Minibinder design against CheW

The target is the bacterial chemotaxis protein CheW: MPVDRQFCTFLLAGHHFGVDVTSVQEIIRAQEMTRVPLTAPVVRGLINLRGQIVTALDLRRRLGLPDRPDGDPPVNVVVRTDDGAVSLLVDEIGDVLDVPESAFEQSPETLTGPARGLIRGAYKLDGRLLLILDTDRTVDLADARAPD

The starting binder is: MSYKEIIEKFKEESKNEEFSEFFEYLVELFRQDPNRNAIKAFELVAKYMSPDFAELLRKFIKDLEEAR

Predicted starting complex, target first:
């Protein structure tokens, strides 16, 4: 009966993704954001969560997925990372899923572009694929930061 | 130096009107923020900027703190 891993799941462009549930600080509906100029396009802005300022990242853009269609505000999945708390903007929230570690598989070879380095692996669940996001790599925008 | 003069100084240095609006937003946060949340916002944002703009932002914060 012990479950090896729990994931908070969500949708992006029709695909199912998950993050370790213990990394999730909170999930919030759309929030007003303050735009930050001259940052990578992945950076959508800053959100003030009761005095905690978090950077909001456009997860579709981070993963190389098409931009969201007009009209629907994203959901904020606020995650704790090695570099502090960050909001990941996703399309829709899914269930928390319990999966056995033995069902873990390496990332699909069909992953290309930016997503390839950001997915730790996958679980096959009921005819769909759950892609596990590496949150620390996701928030590390090395291409957008200056090298030393 | 007044907050307005500080904003104009950095608007000229950046040569970018988007910075003027952002700097005004940060001044407003700074005025209403006894816990210095604007500084935390700068630290988070600087991770996603080029070194030149991150340095410009840090100088802006320093001038705001000295203008108190």
């Amino acid at each position: 009966m012990p479950v090896d891993r729990q994931f908070c799941t969500f949708l992006l462009a029709g695909h199912h993704f998950g993050v370790d549930v213990t990394s999730v600080q909170e999930i919030i509906r759309a929030q007003e954001m303050t735009r930050v100029p001259l940052t990578a396009p992945v950076v959508r802005g800053l959100i003030n969560l009761r005095g905690q300022i978090v950077t909001a990242l456009d997860l579709r853009r981070r993963l190389g997925l098409p931009d969201r269609p007009d009209g629907d505000p994203p959901v904020n999945v606020v995650v704790r990372t090695d570099d502090g708390a960050v909001s990941l903007l996703v399309d829709e929230i899914g269930d928390v899923l319990d999966v056995p570690e033995s069902a873990f598989e390496q990332s699909p070879e069909t992953l290309t572009g930016p997503a390839r380095g950001l997915i730790r692996g996958a679980y096959k669940l009921d005819g769909r694929l759950l892609l596990i996001l590496d949150t620390d790599r996701t928030v590390d925008l090395a291409d957008a930061r200056a090298p030393d | 130096m007044s907050y307005k003069e500080i904003i104009e100084k950095f608007k000229e240095e950046s040569k970018n009107e988007e910075f003027s609006e952002f700097f005004e937003y940060l001044v407003e946060l700074f005025r209403q923020d006894p816990n210095r949340n604007a500084i935390k916002a700068f630290e988070l944002v600087a991770k996603y900027m080029s070194p030149d703009f991150a340095e410009l932002l840090r100088k802006f914060i320093k001038d705001l703190e000295e203008a108190r």

All structures and outcomes here are computed, not measured, and each effect comes from comparing predicted interfaces.

1. Could you tell me whether F to W at position 22, with K to R at position 47, improves predicted affinity? The binder's F22 rests on target V36 and P37, and its K47 forms a salt bridge with target D83. No, predicted affinity is steady, so the starting binder remains the working design. W22 and R47 keep those contacts, and R47 also reaches target L141. Both replacements preserve the original chemistry, which probably explains the tie.

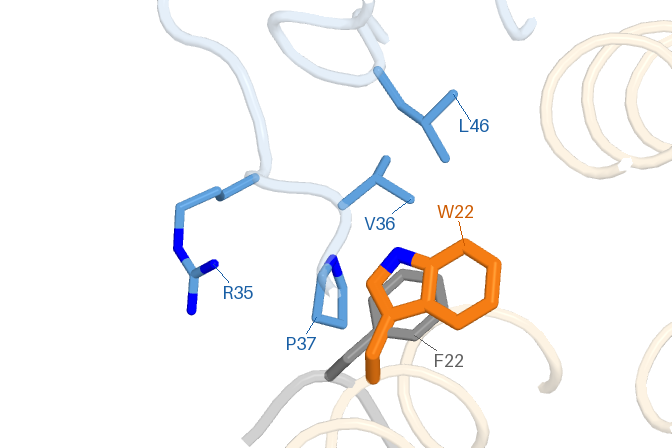
F to W at position 22 beside target V36 and P37, with the old side chain gray, the new one orange and target residues blue. Dashes in these pictures mark polar contacts in a single prediction; the text follows the consensus of the predictions, so the two can differ.

2. Would A to I at position 41, with P to V at position 51, hurt binding? The binder's A41 lies against target I53, while its P51 has no consistent partner. Yes, it is predicted to hurt, and both are dropped. The variant cannot be placed reliably on the target, so contacts cannot show which replacement is responsible.

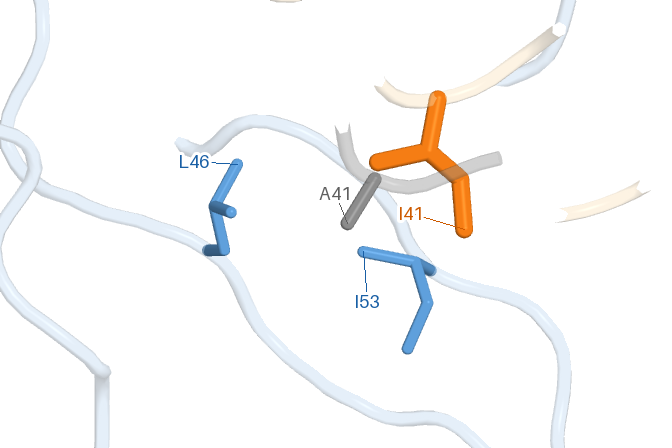
A to I at position 41, near target L46 and I53.

3. In the model, does E to D at position 18, with A to R at position 41, tighten or loosen the complex? The binder's E18 pairs with target R35, and its A41 meets target I53. Neither; the modelled complex fares about the same, and the working design stays. The variant's placement is uncertain, so this is weak evidence that a long, charged side chain fits at position 41.

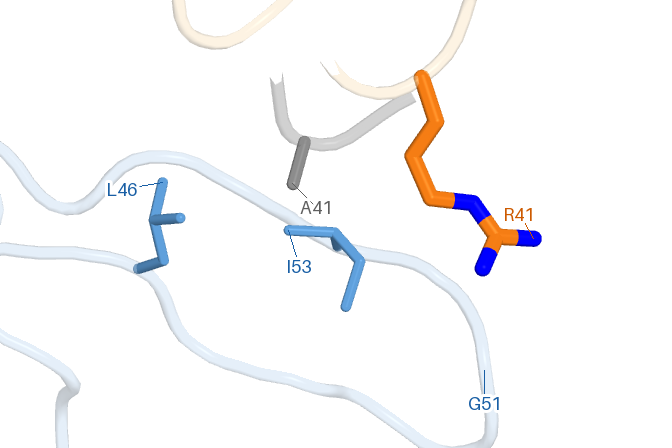
A to R at position 41, overlaid on the earlier pose near target L46, G51 and I53.

4. True or false: Y to H at position 48, with M to K at position 49, strengthens binding. The binder's Y48 contacts target V43 and L141 and hydrogen-bonds to the backbone of V139, while its M49 leans on target T39. False; predicted binding gets weaker, and neither is kept. No dependable pose emerges. Losing nonpolar surface at position 49 might contribute, but the two effects cannot be separated.

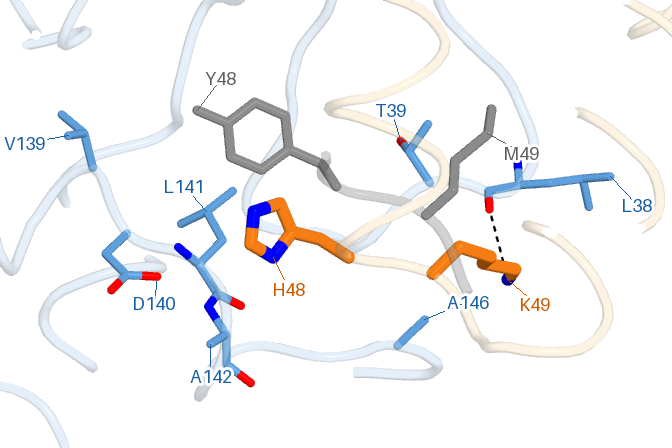
Y to H at position 48 and M to K at position 49, near target T39, V139 and L141.

5. Is binding stronger or weaker with V to A at position 27? The binder's V27, in helix 2, makes no lasting contact with the target. Neither; predicted binding is about equal, and valine stays. A27 also lies clear of the target, so trimming it probably leaves the interface undisturbed.

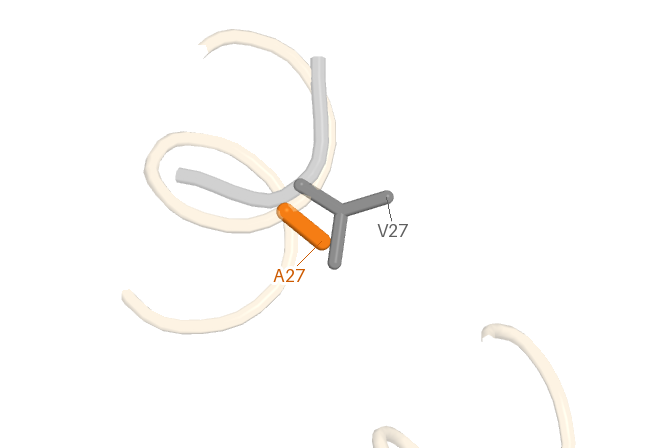
V to A at position 27, with the old binder overlaid on the new pose and no target residue close enough to draw.

6. Does E to Y at position 18, with L to M at position 44, improve affinity? The binder's E18 forms the salt bridge to target R35, and its L44 only grazes target T55. No, predicted affinity holds steady, and the working design is unchanged. Tyrosine cannot make a salt bridge, but without a trustworthy pose it is unclear whether anything compensates.

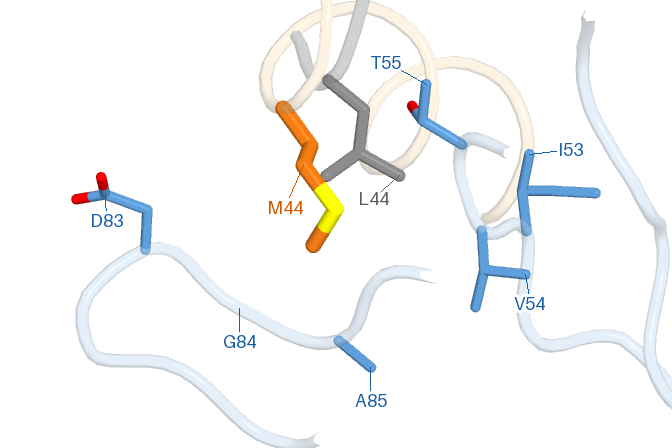
L to M at position 44, overlaid on the earlier pose near target T55 and D83.

7. Would F to D at position 22 hurt how the binder sticks? Its F22 covers target V36 and P37. Yes, it is predicted to hurt, so phenylalanine stays. The model finds no convincing arrangement for the complex. A short, charged side chain probably suits this nonpolar patch poorly, since burying it strips away water without supplying a partner for the charge.

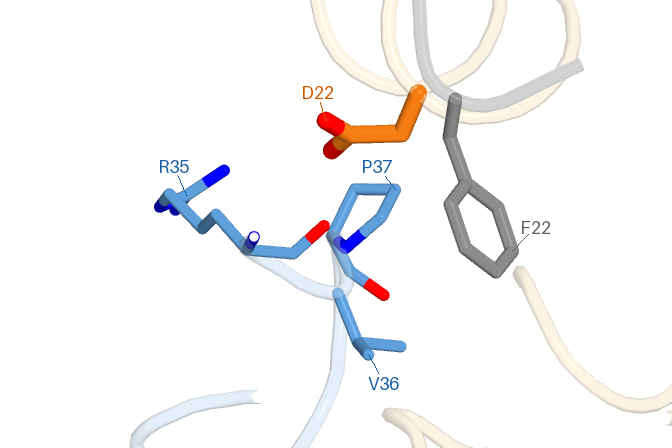
F to D at position 22, overlaid on the earlier pose beside target R35, V36 and P37.

8. Does Y to Q at position 48, with F to Y at position 53, tighten or loosen the modelled complex? The binder's Y48 touches target V43, V139 and L141, and its F53 sits on target L38. Neither; the prediction is essentially unchanged, and both are set aside. Y53 still meets target L38. Q48 contacts target A40, V43 and L141, hydrogen-bonds to the L141 backbone, and bonds backbone to backbone with A40 and A146. These bonds may offset the loss of the ring.

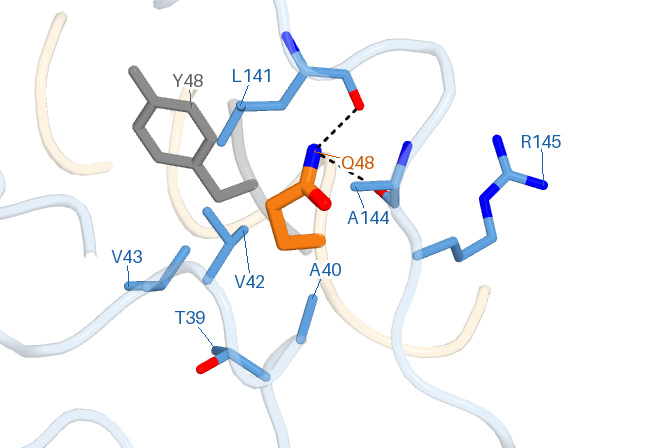
Y to Q at position 48, among target A40, V43 and L141.

9. True or false: F to M at position 22, with L to I at position 44, strengthens binding. The binder's F22 spans target V36 and P37, while its L44 brushes target T55. False; predicted binding hardly moves, and neither is adopted. M22 keeps target P37 but loses V36, and I44 remains a marginal contact. With tryptophan tolerated and aspartate not, position 22 seems to need nonpolar bulk more than a particular shape.

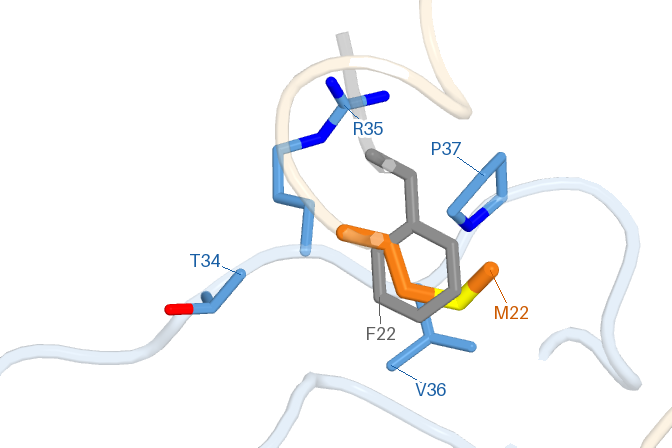
F to M at position 22, next to target V36 and P37.

10. Is binding stronger or weaker with Y to A at position 48? The binder's Y48 lies against target V43 and L141 and bonds to the V139 backbone. Stronger, by prediction, and this becomes the working design. A48 keeps target L141, while its backbone hydrogen-bonds to target T39 and to the backbones of A40 and A146. Elsewhere, binder K40 meets target D83, and binder A41 and L44 engage target T55. Removing the ring probably lets helix 3 settle closer. Glutamine made similar backbone bonds without a gain, so small size may matter too.

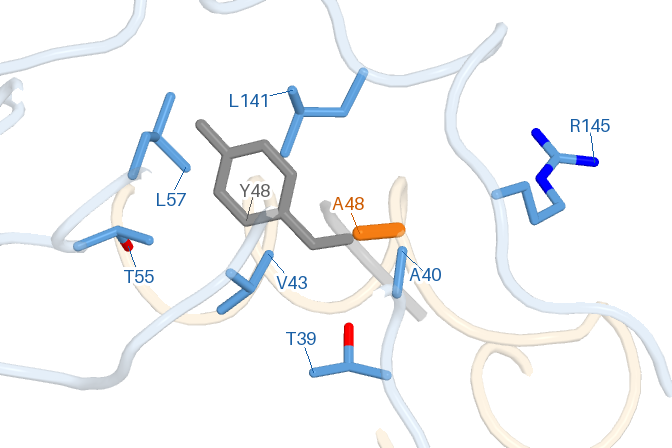
Y to A at position 48, near target T39, A40, V43 and L141.

11. Does N to D at position 16, with L to V at position 44, improve affinity? The binder's N16 skims target L38, and its L44 now nestles against target T55, V86 and L141. No, predicted affinity is steady, and both are left behind. D16 stays peripheral, and V44 retains only target T55. Binder V45 and K47 pick up target T55 and L141 respectively, perhaps compensating for the shorter side chain.

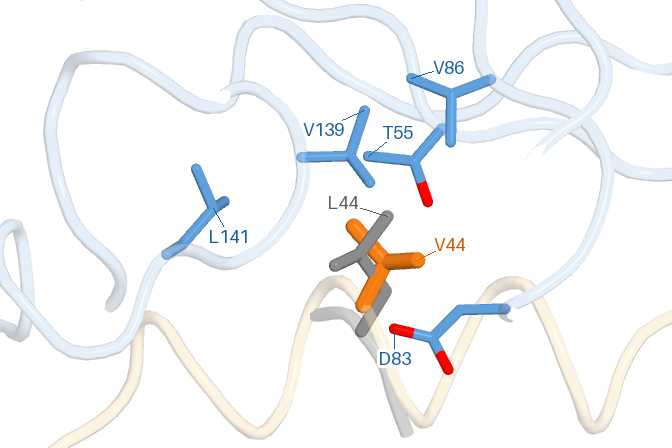
L to V at position 44, near target T55, V86 and L141.

12. Would P to D at position 34, with N to S at position 37, hurt binding? Neither binder residue has a regular partner on the target. No, it should help, according to the model, and both join the working design. S37 fits against target Q52 and I53 and hydrogen-bonds to the I53 backbone, while D34 just reaches target G51. Binder P51 loses a contact with target D148. A small polar residue bonding to the strand's edge is a plausible cause, though neither replacement is tested alone.

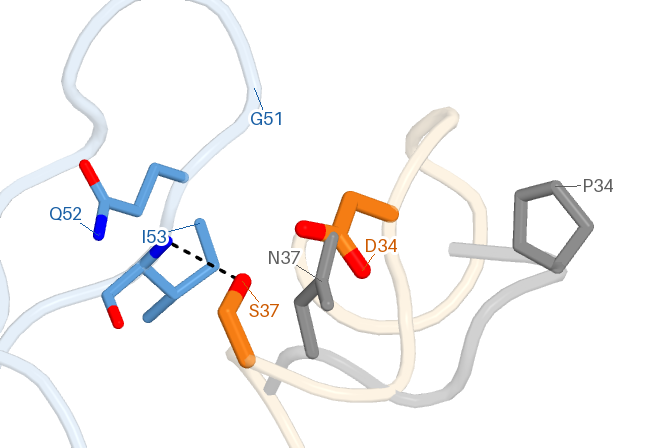
N to S at position 37 and P to D at position 34, beside target G51, Q52 and I53.

13. In the model, does L to Q at position 26, with A to S at position 41, tighten or loosen the complex? The binder's L26 has no stable target contact, and its A41 rests on target I53. It loosens the modelled complex greatly, and both are discarded. No reliable pose remains. Glutamine might disturb the binder's own packing, or serine might sit poorly against isoleucine, but the contacts cannot settle this.

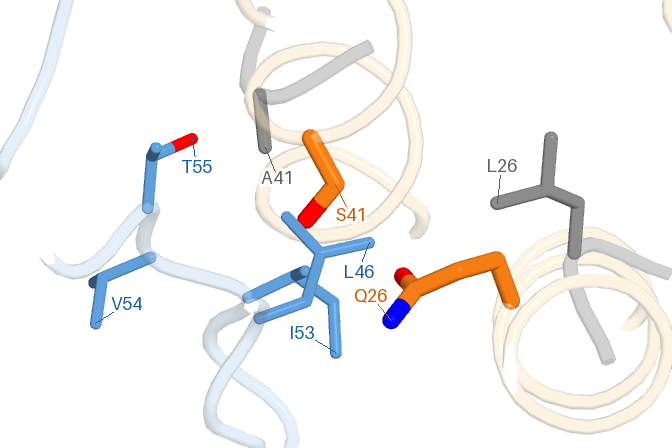
A to S at position 41 and L to Q at position 26, overlaid on the earlier pose near target L46 and I53.

14. True or false: F to S at position 53, with E to A at position 66, strengthens binding. The binder's F53 leans on target L38, while its E66 has no persistent target contact. True, predicted binding improves, and both are carried forward. S53 only brushes target L38, and A66 gains no partner. The contacts do not explain the improvement.

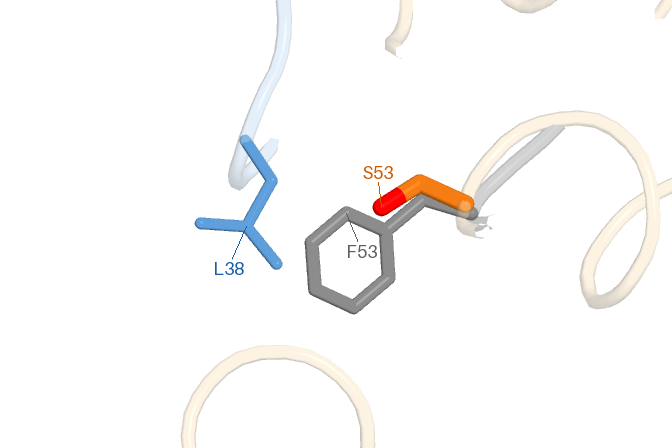
F to S at position 53, beside target L38.

15. Is binding stronger or weaker with A to M at position 48 and S to W at position 50? The binder's A48 touches target L141 and bonds through its backbone to T39, A40 and A146, while its S50 hydrogen-bonds to target D148. Much weaker in the prediction, so neither is kept. M48 contacts target V43 and L141, but of those bonds only the one to A40 survives. W50 loses its hydrogen bond and merely skims target L38, R145 and D148. The combined bulk probably prevents a close approach.

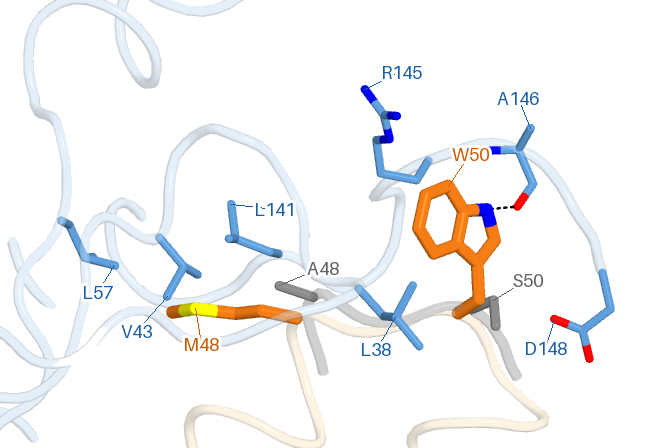
A to M at position 48 and S to W at position 50, near target V43, L141, A146 and D148.

16. Does A to W at both positions 38 and 41 improve affinity? Both binder alanines lie against target I53. No, predicted affinity drops sharply, and the alanines stay. Both tryptophans touch target I53, W41 adds L46, and binder K47 gains a salt bridge with target D140, but binder S37 loses target Q52. Two large rings may crowd this part of the interface, despite the added contacts.

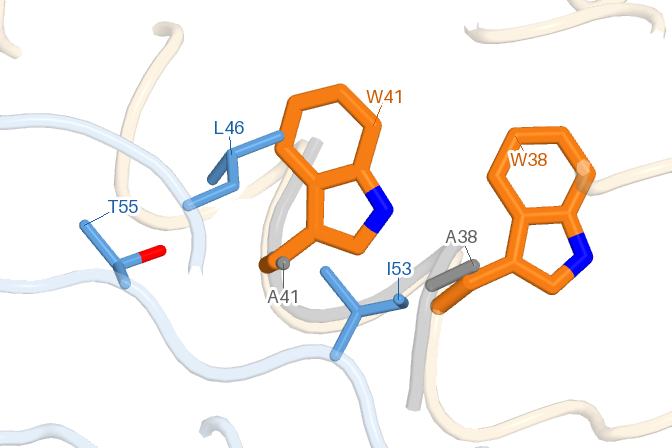
A to W at positions 38 and 41, near target L46, I53 and T55.

17. Would E to D at position 18, with I to L at position 39, hurt binding? In the working design, binder E18 touches target P37 without its earlier salt bridge, and binder I39 has no regular target partner. No, it is predicted to help, and both are kept. D18 holds target P37 and restores the salt bridge to R35, while L39 still has no partner. The shorter acid may place its charge better here, but it brought no gain alongside R41 in step 3, and L39 could contribute.

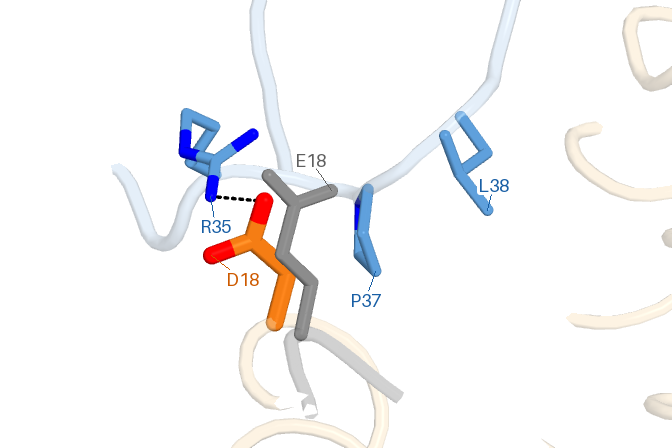
E to D at position 18, beside target R35, P37 and L38.

The best design overall combines steps 10, 12, 14 and 17, and is predicted to bind far better than the start, with a confidently modelled interface: MSYKEIIEKFKEESKNEDFSEFFEYLVELFRQDDNRSALKAFELVAKAMSPDSAELLRKFIKDLEAAR

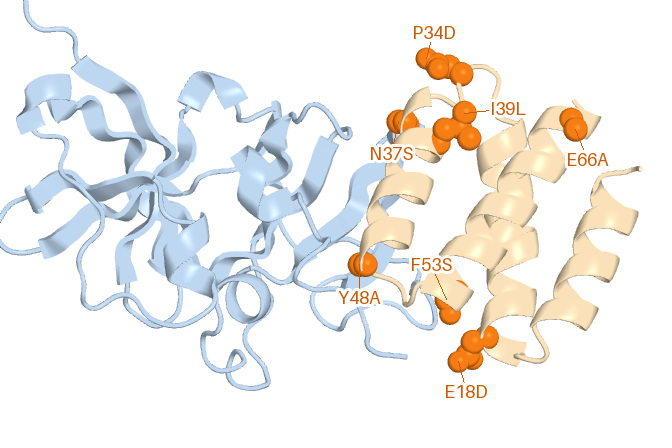
The final complex, with the target pale blue, the binder pale orange and side chains that differ from the start as orange spheres.

The predictions favor a nonpolar face on helix 2, with binder F19, F22 and Y25 covering target T34, V36, P37, L38 and L46. Position 22 appears to accept other large nonpolar residues. The final design also places acidic D18 by target R35 and basic K47 by target D83.

Along helix 3 and the following loop, they favor small side chains that allow hydrogen bonds at close range. Alanine at binder position 48, beside target T39, A40 and A146, has the clearest support. Serines at binder positions 37 and 50 bond to the target's I53 backbone and D148, alanines at 38 and 41 fit against target I53, and an aliphatic residue at 44 meets target T55.

The predictions argue against aspartate at binder position 22, and against adding bulk at 38 and 41 together or at 48 and 50 together. Polar replacements at 26 and 41, or at 48 and 49, also fare poorly as pairs.